# Minibinder design against D-tyrosyl-tRNA(Tyr) deacylase

The target was D-tyrosyl-tRNA(Tyr) deacylase from an unclassified member of the Flavobacteriales.

Target sequence: MKTVIQRVLNSSVSIDTKNQRSIGYGLVLFVGFCKDDFEDDLNWTINKILKMRIFYSNDPSKPLCITETKAEILVISQFTLLASLKKGKKPSWHKAANTEAAKILYNKFINKLSSDYDEKKIQRGYFGEKMNVHLNNDGPFTILLDSKVKS

Starting binder sequence: GDDDRIVRVTVRVTFNSGDEMRVEVNENMRVPAGDADRRIAEATAYLLEAALRLAADQSVTIEVEVRVS

The two are predicted to dock like this:
Amino acid sequence: MKTVIQRVLNSSVSIDTKNQRSIGYGLVLFVGFCKDDFEDDLNWTINKILKMRIFYSNDPSKPLCITETKAEILVISQFTLLASLKKGKKPSWHKAANTEAAKILYNKFINKLSSDYDEKKIQRGYFGEKMNVHLNNDGPFTILLDSKVKS
Amino acid sequence: GDDDRIVRVTVRVTFNSGDEMRVEVNENMRVPAGDADRRIAEATAYLLEAALRLAADQSVTIEVEVRVS
């Protein structure tokens, strides 16, 4: 699976004017699932997210991991993270899980993340919908994780 | 300071196929007027890096907006 991680002061996701979810200070995760993703890919990614020392308190010399904070997480599904142009003029997603498999993996990922962190601090996107995502960046900070390369 | 500018840099990514998602990433900063151009360029560069990571190998439309007040 591939994950783009963005630290934010706040973020929101919407599909229309009535349906919106938001977080305060924390992380936005853009997640893409491969056909061959298993529980070990999810567990590795979640463990990396929870153990990274990427937050600062009143002491800027002492970075914190997310479990030492009140930070929130917004999880957005993005299968196009697996896009490839190597063999044509059109994007191809041949490594991406199909919609049904990706939804199962997405739900499993969020359930495991909620168990290992805090369900009350986790929001999810609108899987398969045309989403508008807004990030108030707390940067410079962007991380790419790839569970198949373990980097 | 009296000569500070309030700057918002916004990068918008529209996915031309696939996800049909729109992503807006902004940076808000208070900068001395003498540093504004340099600080805007730096913020734009790392917001574009974030946008390119989201794009992967996919065709996207990227819009950059800067507001100064």

All structures and binding outcomes here are predictions, with no affinity measurements behind them.

## R53A

R53A, in the binder's helix, was predicted to be beneficial and became the running best. Arg53 had rested against target Thr142 and hydrogen-bonded to its backbone, whereas Ala53 only grazed target Val4, Leu81 and Thr142. A small nonpolar side chain may suit this largely hydrophobic patch better than a long charged one. Elsewhere, binder Gln58 reached target Ala83, while binder Asp19 lost contact with target Gln78 and its hydrogen bonds to the target backbone.

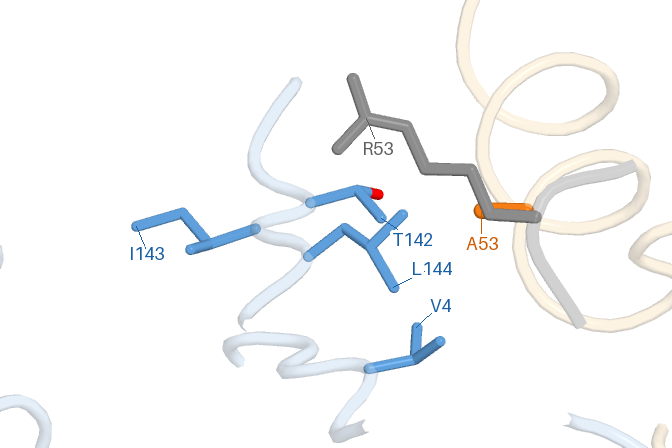
R53A near target Val4, Thr142, Ile143 and Leu144, with the old side chain in gray, the new one in orange and target residues in blue. Each close-up shows one of several predicted models, with close polar atoms joined by dashes; the discussion ignores those that don't recur across predictions.

## F15N + L54Y

With F15N + L54Y, computed binding fell sharply, and the variant was dropped. No reliable pose was found. Phe15, in the binder's first strand, had only brushed target Gln78 and Thr80, while helix residue Leu54 had sat against target Val4 and Phe30. Tyrosine might crowd that nonpolar site, or asparagine might destabilize the binder's fold, but the two effects could not be separated.

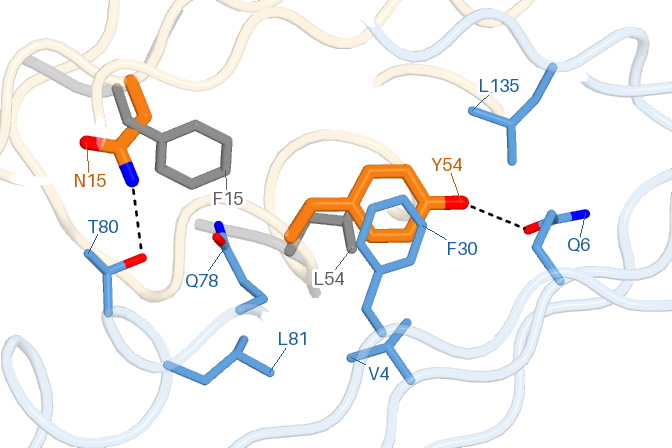
F15N and L54Y with target Val4, Phe30, Gln78, Thr80 and Leu81.

## G34R + Q58R

G34R + Q58R gave a poorer predicted binder than the running best and was not kept. Helix position 34 had no stable contact with the target as either residue. In the loop after the helix, Gln58 had touched target Thr80 and Ala83, and Arg58 retained only Thr80. That loss may have contributed, although binder Glu24 and Leu54 gained hydrogen bonds and an indirect effect of G34R remained possible.

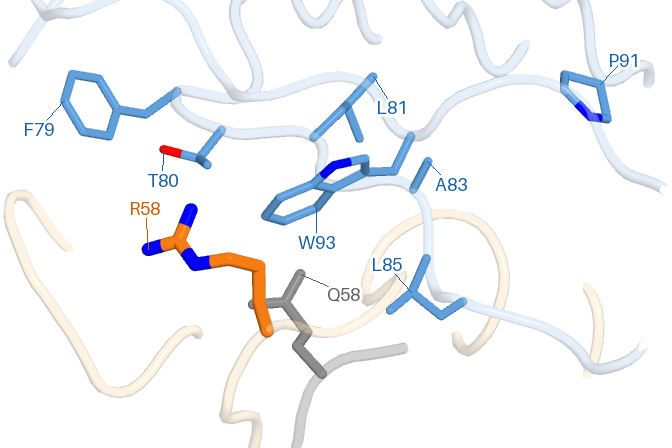
Q58R near target Thr80, Leu81, Ala83 and Trp93.

## R22Y + A53L

The modelled interface deteriorated severely with R22Y + A53L, which was discarded. Arg22, in the binder's second strand, had paired through its backbone with target Met131 and Val133, and Ala53 had lain lightly against target Val4, Leu81 and Thr142. The variant could not be placed with confidence. Branched leucine may fit poorly where flexible arginine had been tolerated, though the tyrosine could equally have been responsible.

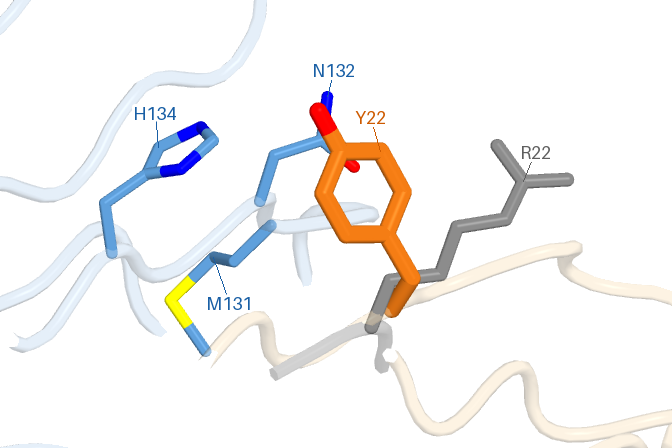
R22Y beside target Met131, Asn132 and His134.

## E27M

E27M was predicted to be strongly deleterious, leaving the running best unchanged. Glu27, in the binder's second strand, had hydrogen-bonded to target Asn137, and with methionine there was no credible bound pose. Methionine is a poor hydrogen-bonding partner, which suggested that this position needs a polar tip.

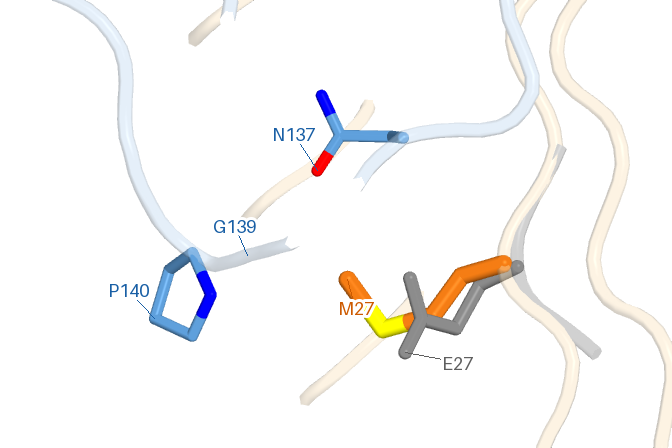
E27M near target Asn137, Gly139 and Pro140.

## L47H

The L47H variant was predicted to bind more weakly and was set aside. His47 lay against target Asn137 from the binder's helix, as Leu47 had. However, binder Glu27 lost its hydrogen bond to Asn137, Tyr46 lost target Gly139, and Gln58 lost target Ala83. The rigid ring may have disturbed its neighbours' fit.

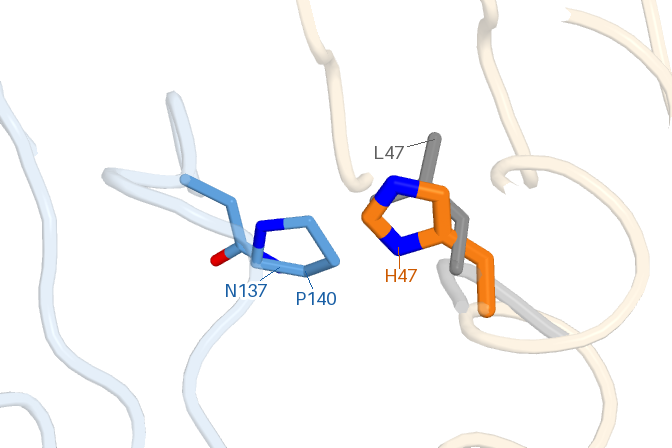
L47H with target Asn137 and Pro140.

## A56G

Computed binding went up with A56G, which joined R53A in the running best. Ala56, in the loop after the binder's helix, had touched target Leu81, while glycine made no lasting contact. Binder Asp19 regained its contact with target Gln78 and its hydrogen bonds to the backbone of target Phe79 and Thr80. The benefit was probably indirect, perhaps arising from a more flexible loop.

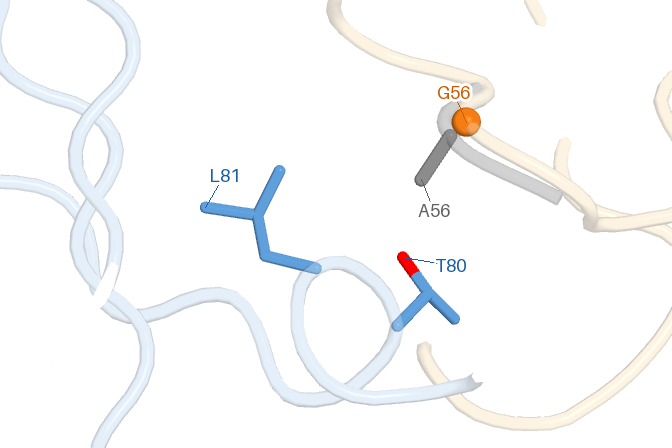
A56G beside target Thr80 and Leu81.

## D19E + E27V

D19E + E27V made a much poorer predicted binder and was not carried forward. Glu19 still lay along target Gln78, Phe79 and Thr80 but lacked the hydrogen bonds that the shorter loop residue Asp19 had made to Thr80. Val27 replaced the binder's hydrogen bond to target Asn137 with packing against Asn137 and Pro140. Both sites lost polar interactions, so either could have caused the decline.

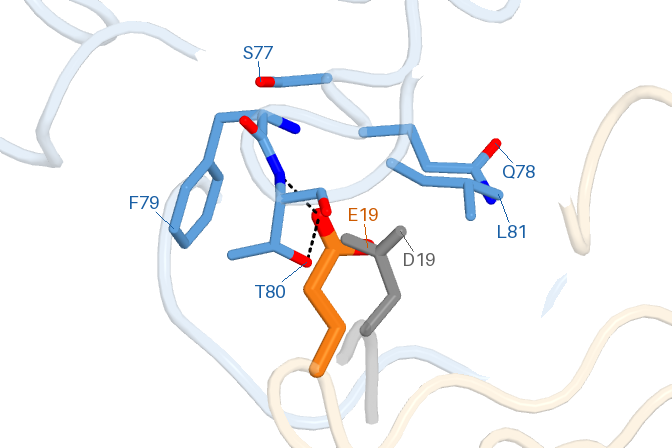
D19E alongside target Gln78, Phe79 and Thr80.

## G18Y + L54E + Q58E

G18Y + L54E + Q58E was predicted to be highly deleterious and was abandoned. It yielded no dependable pose. Before mutation, binder loop residue Gly18 had skimmed target Phe79 and Thr80, Leu54 had met target Val4 and Phe30, and Gln58 had met target Thr80, Ala83 and Trp93. Placing a charge at the hydrophobic site of Leu54 was a plausible cause, but no variant isolated it.

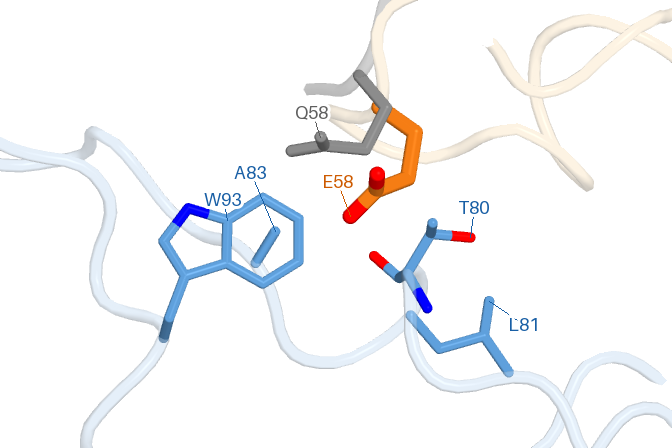
Q58E near target Thr80, Leu81, Ala83 and Trp93, with the variant laid onto the earlier design's pose.

## E27Q

Computed binding went down with E27Q, so the running best kept glutamate. Binder Gln27 preserved the hydrogen bond to target Asn137 and added one to the backbone of target Gly139. Binder Tyr46 also reached target Phe141, while Asp19 lost its bond to the backbone of target Thr80. These contacts did not clearly explain the decline.

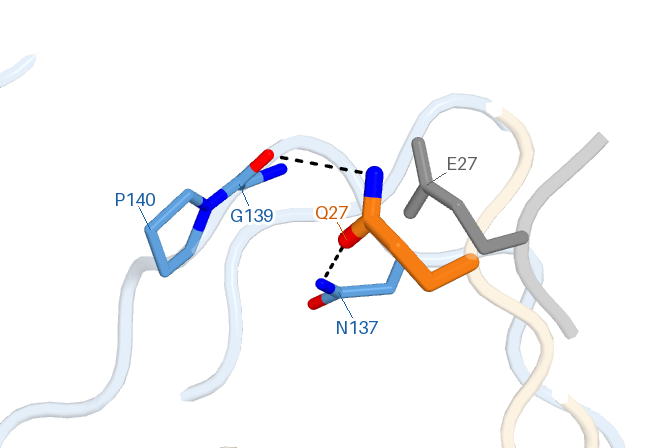
E27Q with target Asn137, Gly139 and Pro140.

## E24I

The E24I variant was predicted to bind far more weakly and was dropped. In the binder's second strand, Ile24 maintained the backbone pairing with target Val133 and Leu135 and still touched target His134, but could not reproduce glutamate's hydrogen bond to that histidine. Binder Asp19 also lost its hydrogen bonds to target Thr80 and its contact with Gln78. A polar partner for His134 appeared to matter here.

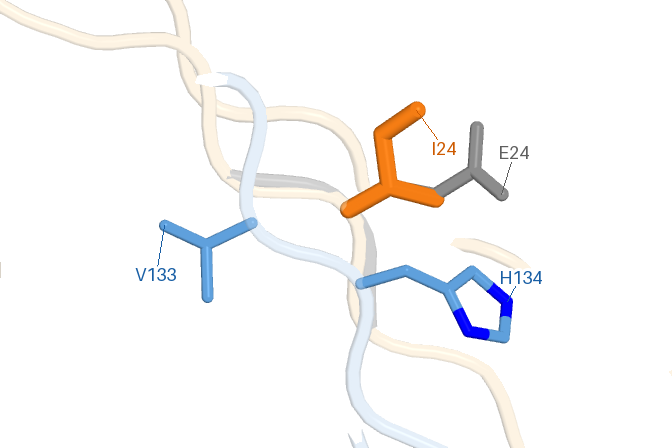
E24I beside target Val133 and His134.

## D57S

D57S caused the modelled interface to deteriorate markedly and was not retained. Binder loop residue Asp57 had made only glancing contact with target Ala83, Ser84 and Leu85. Ser57 hydrogen-bonded to the Ala83 backbone and leaned on Leu85, and binder Gln58 gained a bond to target Thr80. The added contacts left the result unexplained, though losing a negative charge near target Lys86 might have played a part.

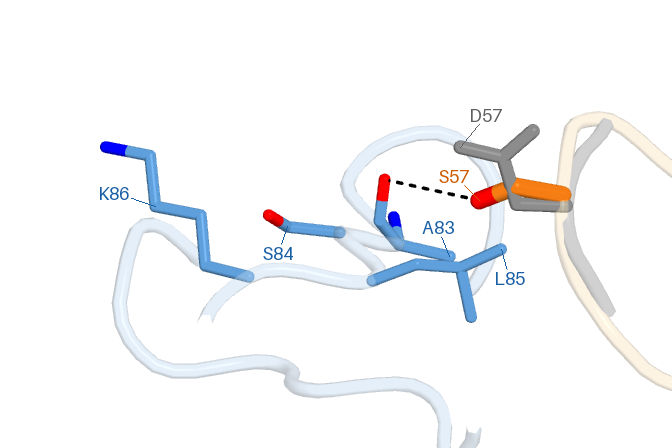
D57S near target Ala83, Ser84, Leu85 and Lys86.

## E20L + L54I

E20L + L54I produced a better predicted binder, and both mutations entered the running best. In the loop before the binder's second strand, Leu20 kept the backbone pairing with target Met131 but gave up glutamate's contact with target Lys130. Ile54 stayed on target Phe30 while losing Val4 and a backbone hydrogen bond to Gln78. Binder Asp19 lost contacts too. Isoleucine preserved the hydrophobic character of position 54, but the contacts did not account for the gain, and neither mutation could be credited alone.

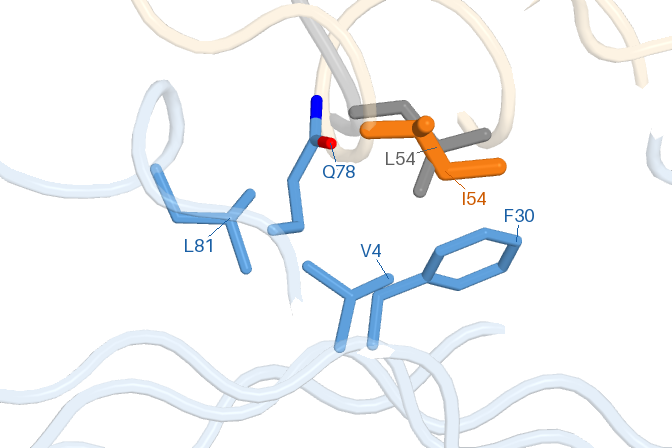
L54I with target Val4, Phe30, Gln78 and Leu81.

## L47F

Computed binding dropped steeply with L47F, and leucine was kept. Binder Leu47 had rested on target Asn137, whereas the phenylalanine variant had no trustworthy pose. Together with L47H, this suggested that the space beside Asn137 accommodates an aliphatic side chain better than a ring.

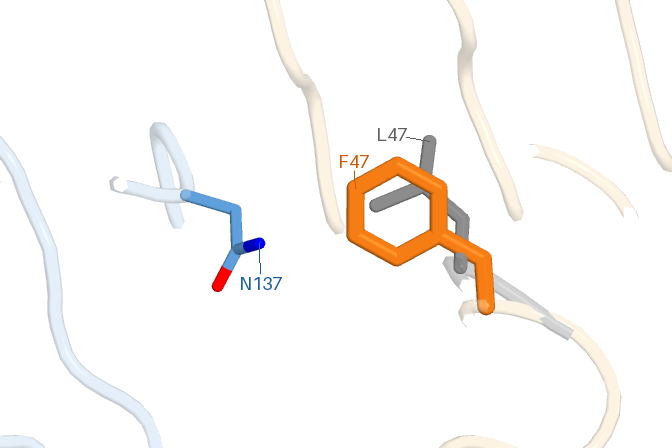
L47F next to target Asn137.

## E27D + E49I

E27D + E49I was predicted to be deleterious and was left behind. Binder Asp27 only brushed target Asn136 and Asn137, apparently too short to make glutamate's hydrogen bond. In the helix, Ile49 lost the faint contact that Glu49 had with target Thr142, and Ala53 no longer rested on target Val4. The missing hydrogen bond was a reasonable suspect, though E49I may have contributed.

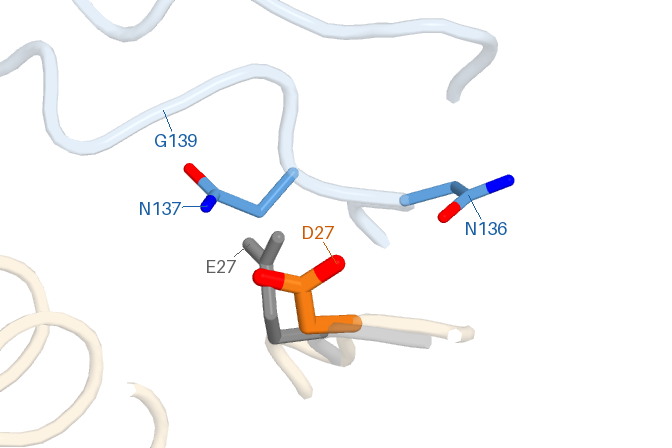
E27D near target Asn136, Asn137 and Gly139.

## N26V

The modelled interface improved with N26V, which became part of the running best. In the binder's second strand, Val26 exchanged a hydrogen bond to target His134 for packing against it, and kept the backbone pairing with target Leu135 and Asn137. Valine favors β-strands and may have steadied this pairing. Binder Asp19 recovered contacts with target Gln78, Phe79 and Thr80, while Met21 lost target Val133 and Val25 lost target Leu135.

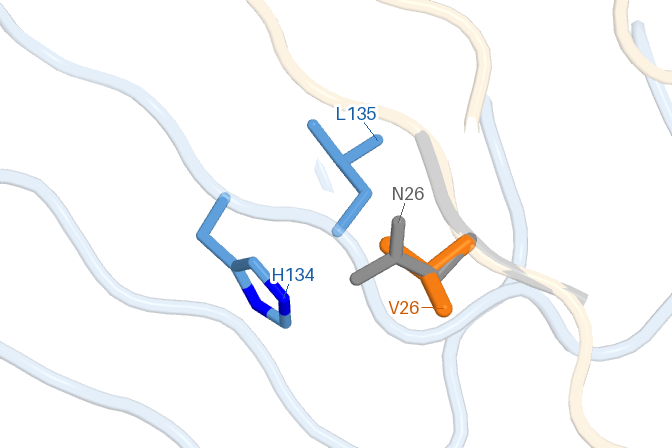
N26V beside target His134 and Leu135.

## S17P + V25L + E27Q

The S17P + V25L + E27Q variant was predicted to bind more tightly, and all three mutations were kept. Binder loop position 17 had no persistent target contact before or after. In the second strand, Val25 had packed against target Asn137, whereas Leu25 lightly touched target Gln6, Leu135 and Asn137. Gln27 hydrogen-bonded to the backbone of target Gly139 in place of Asn137. Binder Val26 and Tyr46 gained contacts with Asn137, and Met21 regained target Val133, while Asp19 lost its recovered contacts. Since E27Q alone had been deleterious in an earlier background, either its effect depended on context or the other mutations outweighed it.

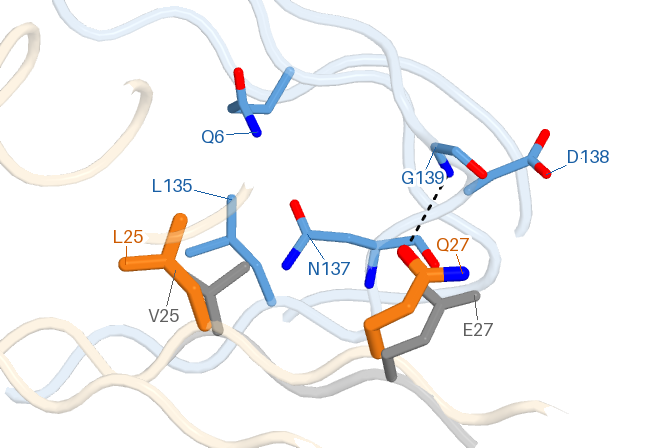
V25L and E27Q with target Gln6, Leu135, Asn137 and Gly139.

## Final design

The best design overall carried S17P, E20L, V25L, N26V, E27Q, R53A, L54I and A56G. It was a far better predicted binder than the starting design, with a confidently modelled interface.

Final binder sequence: GDDDRIVRVTVRVTFNPGDLMRVELVQNMRVPAGDADRRIAEATAYLLEAALAIAGDQSVTIEVEVRVS

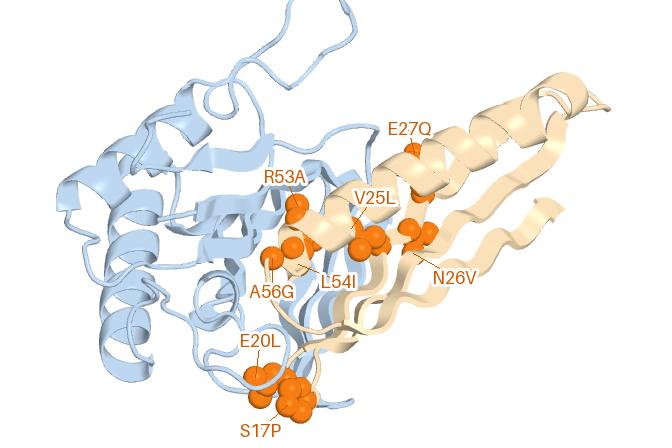
The final complex, with the target in pale blue, the binder in pale orange and side chains that differ from the start as orange spheres.

## What the predictions favored

The predictions favored a binder whose positions 20, 22, 24 and 26 paired through the backbone with target Met131, Val133, Leu135 and Asn137. Beside target His134, they preferred glutamate at 24 and valine at 26. Binder Met21, Val23 and Ile54 covered target Phe30 with hydrophobic side chains, and a small Ala53 fitted against target Val4 and Leu144.

Around target Asn136 to Phe141, the favored binder offered Asn28 for hydrogen bonding, a long polar glutamate or glutamine at 27, and leucine at 47. Its Tyr46 lay across this loop and hydrogen-bonded to target Gln6 and the Phe141 backbone. After the helix, glycine at 56 and aspartate at 57 were preferred despite making little direct contact.

The clearest changes to avoid were rings at 47, methionine at 27, isoleucine at 24 and serine at 57. Tyrosine or glutamate at 54, leucine at 53, and valine or aspartate at 27 were also suspect, but appeared only alongside other mutations. Additional contacts alone were an unreliable guide to predicted binding.